# Mutations in a nanobody against a bacterial DUF86 domain-containing protein

The target was a DUF86 domain-containing protein from bacteria.

Target sequence: MAIDNITRLHHMIDAAKEAIAFANGKCREDLESDRLLLLALVKDLEIIGEAASKLTPEIRACYPQLPWIDIITMRNRLVHEYFGIDESIVWDTVTKDLHPLIEELEIILQHETVNAN

Starting nanobody sequence: QVQLQESGGGLVQPGSSLRLSCAASGFTFEYYAMAWVRQAPGKGPEWVSSIYGRSGKTWYATSVKGRFSISRDNPSKTLYLQMNSLRPEDSAVYYCARGISFAGGMTLGYRGQGTQVTVSS

This is the structural model for those sequences.
Amino acid sequence: MAIDNITRLHHMIDAAKEAIAFANGKCREDLESDRLLLLALVKDLEIIGEAASKLTPEIRACYPQLPWIDIITMRNRLVHEYFGIDESIVWDTVTKDLHPLIEELEIILQHETVNAN
Amino acid sequence: QVQLQESGGGLVQPGSSLRLSCAASGFTFEYYAMAWVRQAPGKGPEWVSSIYGRSGKTWYATSVKGRFSISRDNPSKTLYLQMNSLRPEDSAVYYCARGISFAGGMTLGYRGQGTQVTVSS
């Protein structure tokens, strides 16, 4: 149980760092012309959301400073059944949201690693 | 540890100006959106204004737009609210809050103890 939460926190951090790295040196317009970049960013965001959904409700309740519901449900905002991928939300999430998310997740990971000891 | 400390409130007359400050520590200030929230006696909290960390983009509640100006100084880890043309309905405790967003949603997690602003004739 505690080990599963730690693994999932690592998955979130790793995917967030990878998405930042993929977007490095890119601009918003690259999402329109580079389908591989777009899909790679979407996949990393989906990994973040899936890992967050598998955390225990108890750990999410302990860290209410994070937007857990928005993280878990983000696919509904990134991908529209009739309109495809919302590139603006993908770009904004990767370039604006992931750095503070990583910083907070690393703090949580440190706390949970100490407590699991 | 995340710490936010507001200052600069006071008792002023209508039409006056005040500048609120919020000293931040315990986190990488420029990564986070910051906001001002106010709470009048007997009312729920009301969002006033927000500012993004790196881009500096700002938003304002309709009730304060044109009168209030939010700003930040990332090197000194300080958030500001310039309040001009103050009205009695602006009287409240003003709180500085840190925001974390994801995919179009935002949570204002931490806030300080607040600073009292009282506007009376």

All structures and outcomes here were predictions, with no binding measurements behind them.

## Lysine in place of Ile100

The first candidate put lysine in place of Ile100 in the binder's CDR3, and it ranked far worse than the starting design. Isoleucine had rested against the target's Leu66, Pro67 and Glu104, whereas the lysine version could not be placed reliably on the target. A nearby glutamate might seem to invite a positive charge, but the other two partners were nonpolar and probably needed a branched hydrocarbon beside them. The starting design remained the baseline.

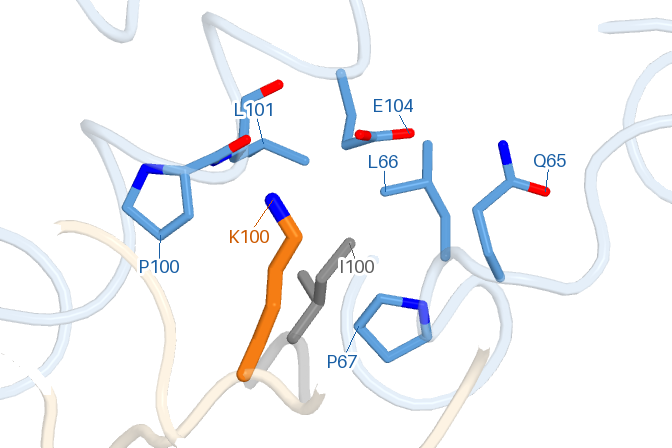
Lysine (orange) in place of Ile100 (gray), overlaid on the earlier design's pose, with target residues including Leu66, Pro67 and Glu104 in blue. Each close-up shows one of several predicted models, with close polar atoms joined by dashes; the description keeps to bonds found in a majority of the models.

## Valine in place of Thr107

Valine in place of Thr107, also in CDR3, was computed to be favorable. Threonine had lain against the target's Gln65 and Pro67, and valine kept both contacts while adding Leu66. The two side chains have nearly the same shape, with a methyl group in valine where threonine has a hydroxyl. That hydroxyl had made no hydrogen bond to the target, so the exchange likely improved nonpolar packing at little cost. This candidate became the baseline.

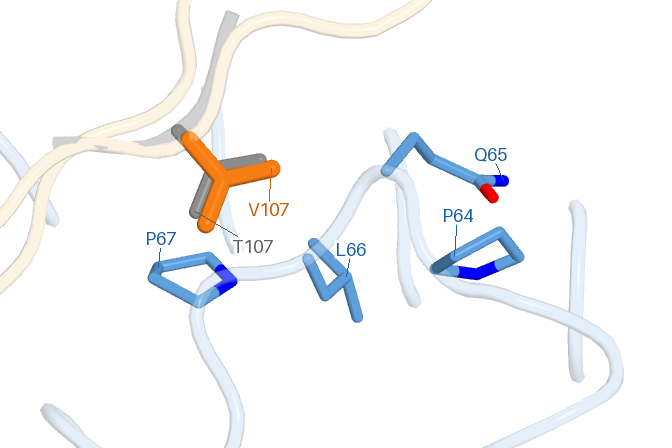
Valine in place of Thr107, beside the target's Pro64, Gln65, Leu66 and Pro67.

## Asparagine in place of Ser101

With asparagine in place of Ser101 in CDR3, the design ranked far worse. Serine had formed a hydrogen bond with the target's Asp97, but asparagine only grazed Asp97 and Pro67. The backbone of binder Ala103 also lost its hydrogen bond to target Thr93. Although asparagine can donate hydrogen bonds, its longer side chain apparently could not reproduce serine's geometry and may have shifted the adjoining loop. Serine was kept.

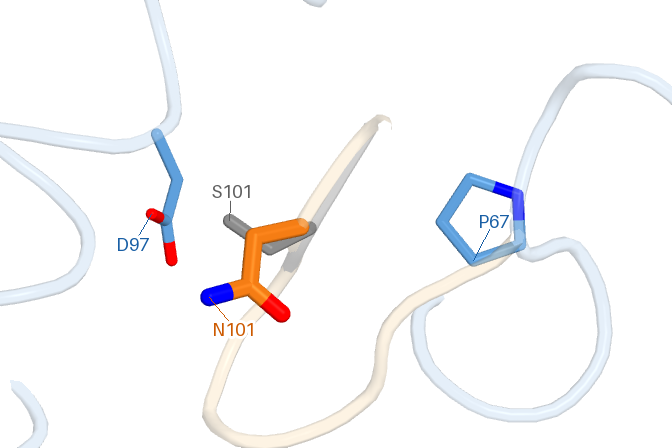
Asparagine in place of Ser101, near the target's Pro67 and Asp97.

## Isoleucine in place of Ser101

Isoleucine in place of the binder's Ser101 was expected to hurt badly. No dependable binding arrangement emerged, so there were no new contacts to inspect. Isoleucine has no side-chain donor to replace the hydrogen bond to target Asp97, and it would set a hydrocarbon next to a carboxylate. Losing that polar pairing was a plausible cause, and the baseline did not change.

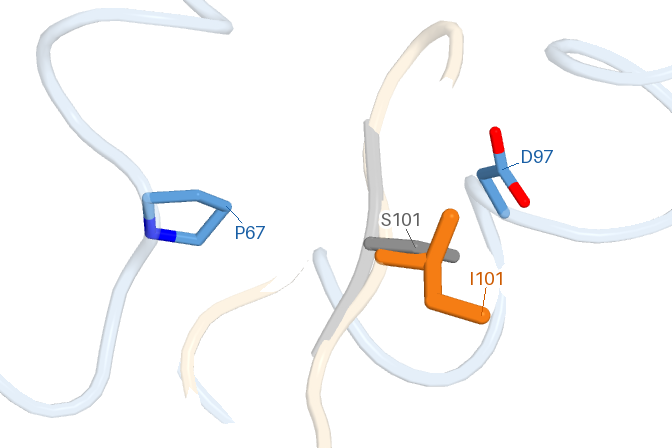
Isoleucine in place of Ser101, with target residues Pro67 and Asp97.

## Histidine in place of Thr28

In CDR1, histidine in place of Thr28 ranked worse than the baseline. Threonine had hydrogen-bonded to the target's Glu103 through both its backbone and its side chain. Histidine still made a hydrogen bond to that glutamate and leaned against it, but the backbone bond disappeared. A short hydroxyl side chain may have let the carboxylate approach the main chain in a way the larger ring did not. Thr28 stayed.

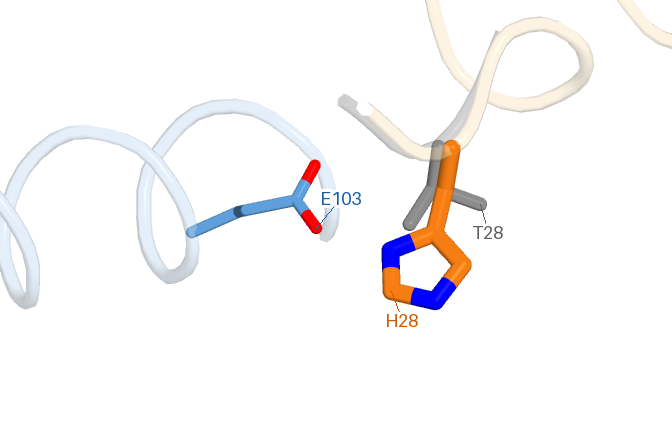
Histidine in place of Thr28, next to the target's Glu103.

## Lysine in place of Met106

Lysine in place of Met106 in CDR3 was computed to be strongly unfavorable and was dropped. Methionine had made only glancing contact with the target's Asp70, yet the mutation left the model unsure where the nanobody sat. The contacts did not explain so large an effect. Methionine may have supported the shape of CDR3 from within the binder, a job for which a charged side chain is often poorly suited.

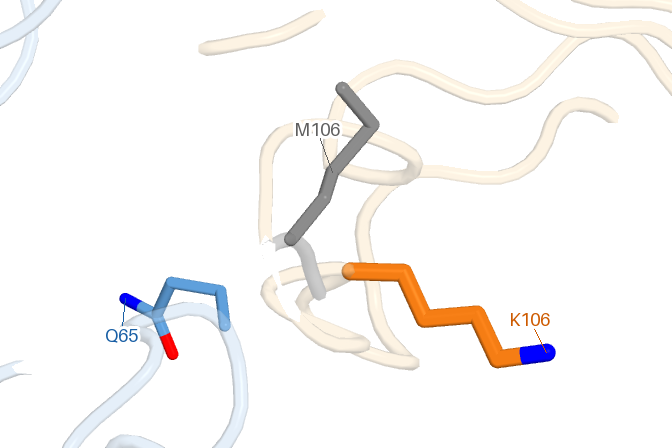
Lysine in place of Met106, superimposed on the earlier design's pose, with the target's Gln65.

## Histidine in place of Val107

The candidate carrying histidine in place of the binder's Val107 ranked worse. Histidine kept the contacts with target Gln65 and Pro67 and added a hydrogen bond to the backbone of Pro64, but it lost Leu66. Elsewhere, binder Tyr32 gained packing and a hydrogen bond with target Glu104, and binder Ile100 reached target Pro100.

These additions did not make a better design. One reading was that a compact nonpolar fit near Leu66 mattered more than new polar bonds, which have to compete with water. Valine remained in the baseline.

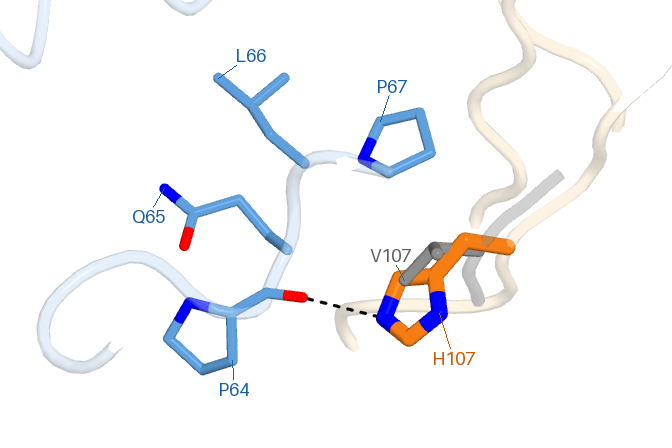
Histidine in place of Val107, alongside the target loop from Pro64 to Pro67.

## Histidine in place of Phe102

Putting histidine in place of Phe102 in CDR3 was expected to hurt severely. The phenyl ring had nestled among the target's Ile48, Ile71, Met74, Thr93, Leu98 and Leu101, a mostly hydrophobic pocket formed by helices. With histidine, the prediction gave no trustworthy complex. Imidazole is smaller and more polar than a phenyl ring, so it probably filled the pocket less well and was more costly to remove from water. Phenylalanine was retained.

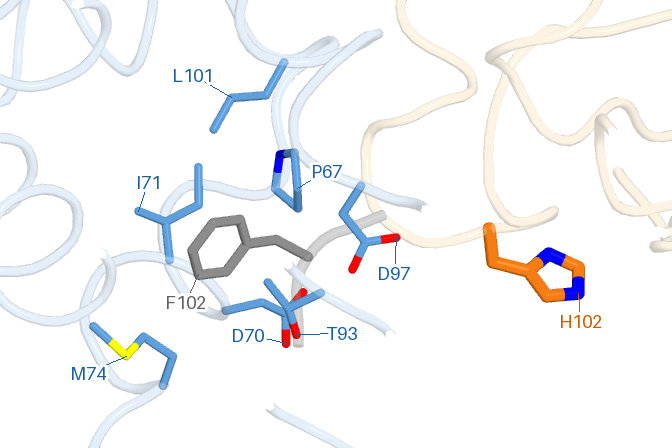
Histidine in place of Phe102, laid over the earlier design's pose, among target residues including Ile71, Met74, Thr93 and Leu101.

## Leucine in place of Tyr31

Leucine in place of Tyr31 in CDR1 left the ranking essentially unchanged. Both side chains sat against the target's His99 and Pro100. This suggested that the patch needed neither an aromatic ring nor a hydroxyl, and that an aliphatic surface could cover it about as well. With no clear gain, the baseline kept tyrosine.

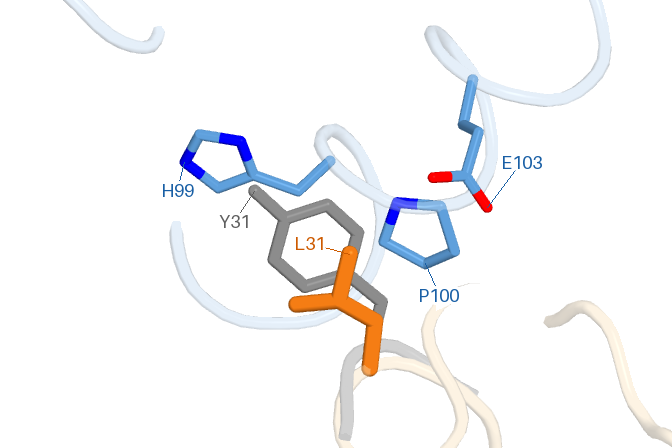
Leucine in place of Tyr31, near the target's His99, Pro100 and Glu103.

## Phenylalanine in place of Tyr32

Phenylalanine in place of Tyr32, the next residue in CDR1, was expected to help. Tyrosine had packed against the target's Pro100 and Glu103, with hydrogen bonds to the Pro100 backbone and to Glu103. Phenylalanine preserved the packing and gave up both bonds.

The contacts alone did not account for the gain. Possibly the ring did the useful work, while the hydroxyl's bonds failed to repay the cost of shedding its water. Phe32 joined Val107 in the baseline.

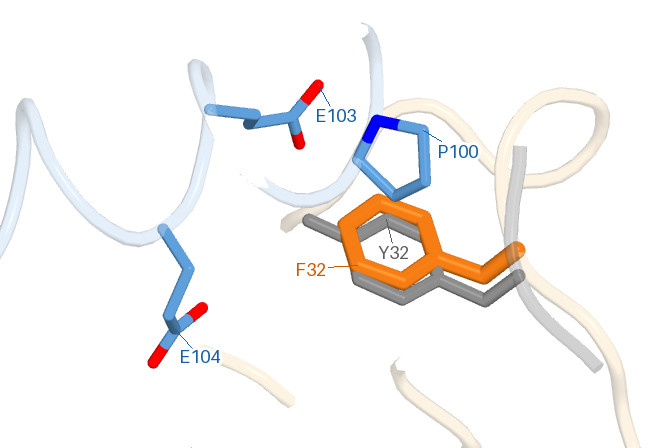
Phenylalanine in place of Tyr32, with the target's Pro100, Glu103 and Glu104.

## Isoleucine in place of Tyr31 and aspartate in place of Gly56

This candidate combined isoleucine in place of Tyr31 in CDR1 with aspartate in place of Gly56 in CDR2, and it ranked better. Isoleucine covered the target's His99 and Pro100, as tyrosine had. Binder position 56 had no consistent contact with the target before or after.

Isoleucine may have fitted the patch more neatly, or aspartate may have acted indirectly through loop shape or overall charge. Neither mutation was tested alone, so the benefit could not be assigned to either. Both were carried into the new baseline.

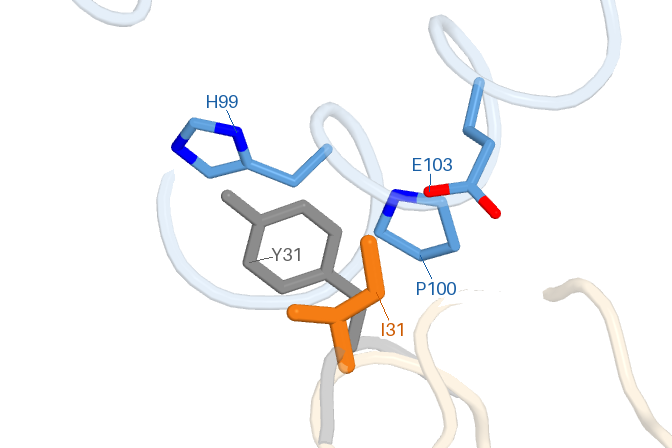
Isoleucine in place of Tyr31, beside target residues His99, Pro100 and Glu103.

## Threonine in place of Phe32 and leucine in place of Val107

Together, threonine in place of the binder's Phe32 and leucine in place of its Val107 were computed to be highly unfavorable. In the baseline, Phe32 had met target Pro100 and Glu103, while Val107 had met Gln65, Leu66 and Pro67. The double mutant had no convincing position on the target. Threonine removed a broad ring surface, and leucine may have been too long for the space valine occupied, but either or both could have been responsible. Neither was kept.

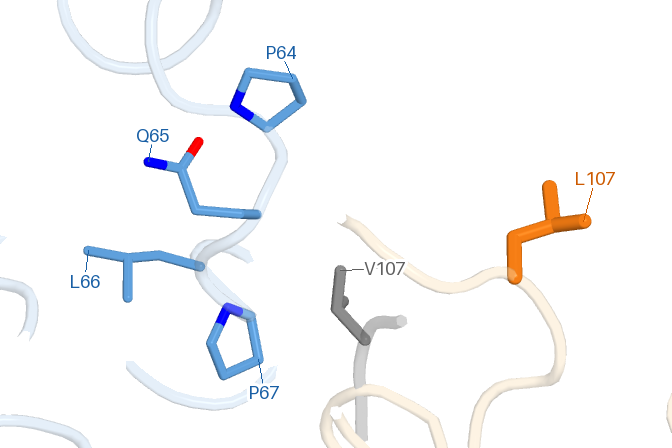
Leucine in place of Val107, overlaid on the earlier design's pose, with target residues Pro64 through Pro67.

## Lysine in place of Ser101

Lysine in place of the binder's Ser101 ranked worse and was set aside. Serine's hydrogen bond to target Asp97 gave way to simple packing against that residue, and no salt bridge appeared despite the opposite charges. Lysine was probably too long to bring its amino group to where the hydroxyl had been. General attraction to the aspartate might explain why the penalty was milder than those for asparagine and isoleucine.

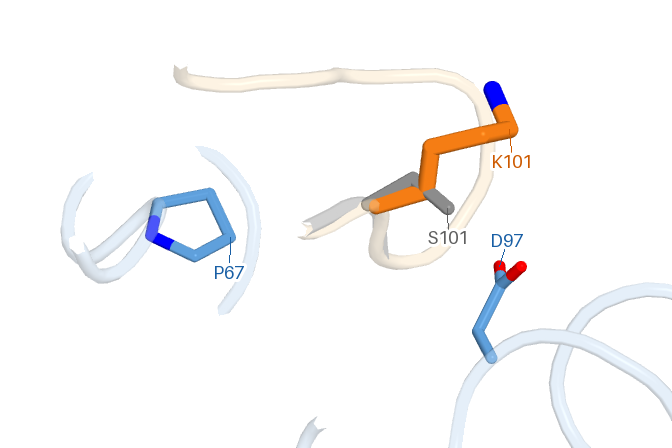
Lysine in place of Ser101, shown with the target's Pro67 and Asp97.

## Tyrosine in place of Ser101

The design ranked far worse with tyrosine in place of the binder's Ser101. Tyrosine merely brushed the target's Pro67 and Asp97, and the hydrogen bond to Asp97 was gone. Both residues carry a hydroxyl, but tyrosine holds it at the far end of a rigid ring. The position seemed to require a donor close to the backbone, and serine again stayed.

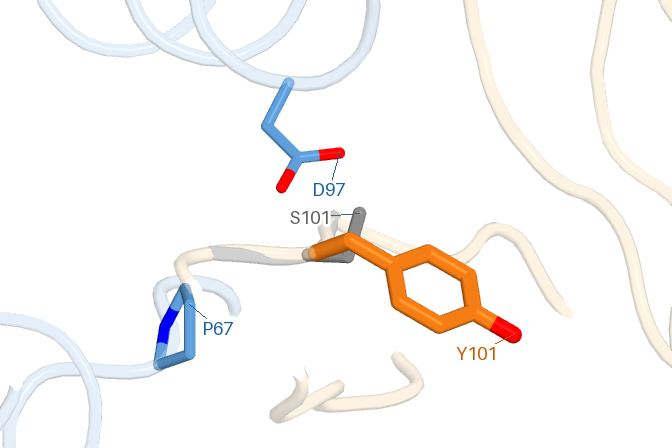
Tyrosine in place of Ser101, next to Pro67 and Asp97 of the target.

## Lysine in place of Arg98

At the base of CDR3, lysine in place of Arg98 was expected to hurt. Both residues formed a salt bridge with the target's Glu104, and binder Ile100 gained a contact with target Gln65, so the contacts offered no clear cause. Arginine's flat guanidinium group can engage a carboxylate through more than one nitrogen, and it may have provided a better geometry than lysine's amino group. The baseline kept arginine.

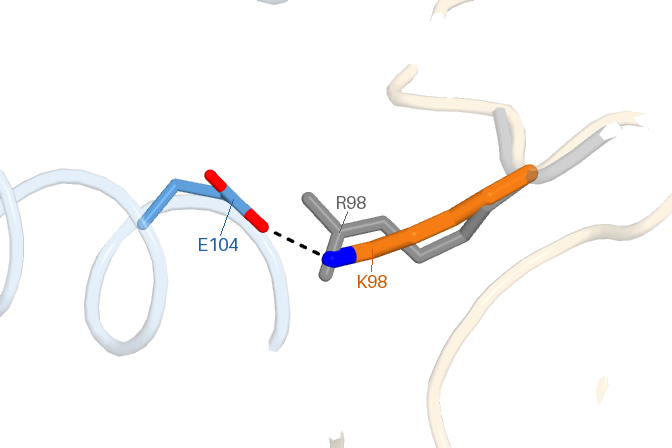
Lysine in place of Arg98, with the target's Glu104.

## Glutamate in place of Val107

Glutamate in place of the binder's Val107 was computed to be very unfavorable. Valine had fitted against target Gln65, Leu66 and Pro67, while the glutamate candidate yielded no reliable bound structure. That stretch of the target offered no positive charge to balance a carboxylate, so burying one there was probably costly. The mutation was not adopted.

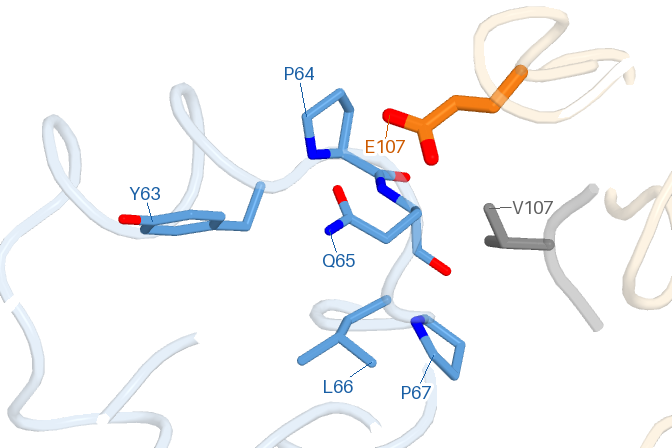
Glutamate in place of Val107, superimposed on the earlier design's pose, with the target's Tyr63, Pro64, Gln65, Leu66 and Pro67.

## The final design and what the target favored

The best design carried isoleucine in place of Tyr31, phenylalanine in place of Tyr32, aspartate in place of Gly56 and valine in place of Thr107. It ranked far better than the starting nanobody, and its interface was predicted with confidence.

Final nanobody sequence: QVQLQESGGGLVQPGSSLRLSCAASGFTFEIFAMAWVRQAPGKGPEWVSSIYGRSDKTWYATSVKGRFSISRDNPSKTLYLQMNSLRPEDSAVYYCARGISFAGGMVLGYRGQGTQVTVSS

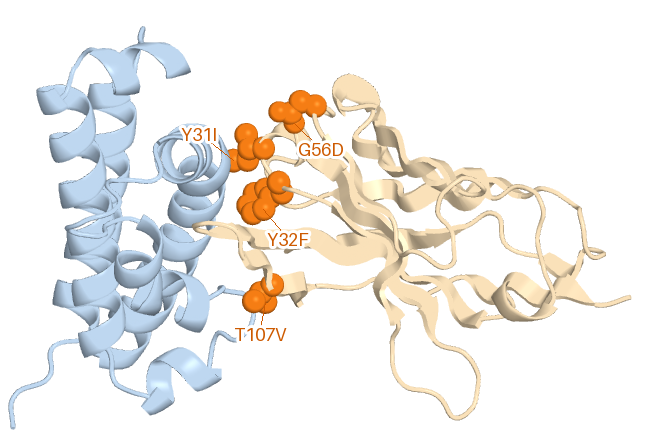
The whole final complex, with the target in pale blue, the binder in pale orange and the side chains that differ from the start as orange spheres.

The predictions favored a hydrophobic core supplied by CDR3. Binder Phe102 filled the pocket between the target's helices, while Ile100 and Val107 covered the target loop around Leu66 and Pro67. A nonpolar aromatic ring suited position 102, a branched hydrocarbon suited 100, and a small nonpolar side chain suited 107. In CDR1, phenylalanine was preferred at 32, while position 31 accepted aromatic or aliphatic cover for target His99 and Pro100.

Around that core, the predictions favored polar residues of a particular reach: binder Ser101 for target Asp97, Thr28 for Glu103 and Arg98 for Glu104. The final model also had the binder's Ala103 backbone bonded to target Arg77, Thr93 and Asp97, its Tyr52 against Lys96, and its Tyr110 contacting Gln65 and Glu104, although no candidate tested those positions.

The changes to avoid, by these predictions, were lysine at binder positions 98, 100 or 106, glutamate at 107, histidine at 28, 102 or 107, and larger side chains at 101. Matching a nearby charge or adding a hydrogen bond was not enough by itself. Both single mutations that ranked better removed a hydroxyl while preserving the shape of a side chain that already fitted.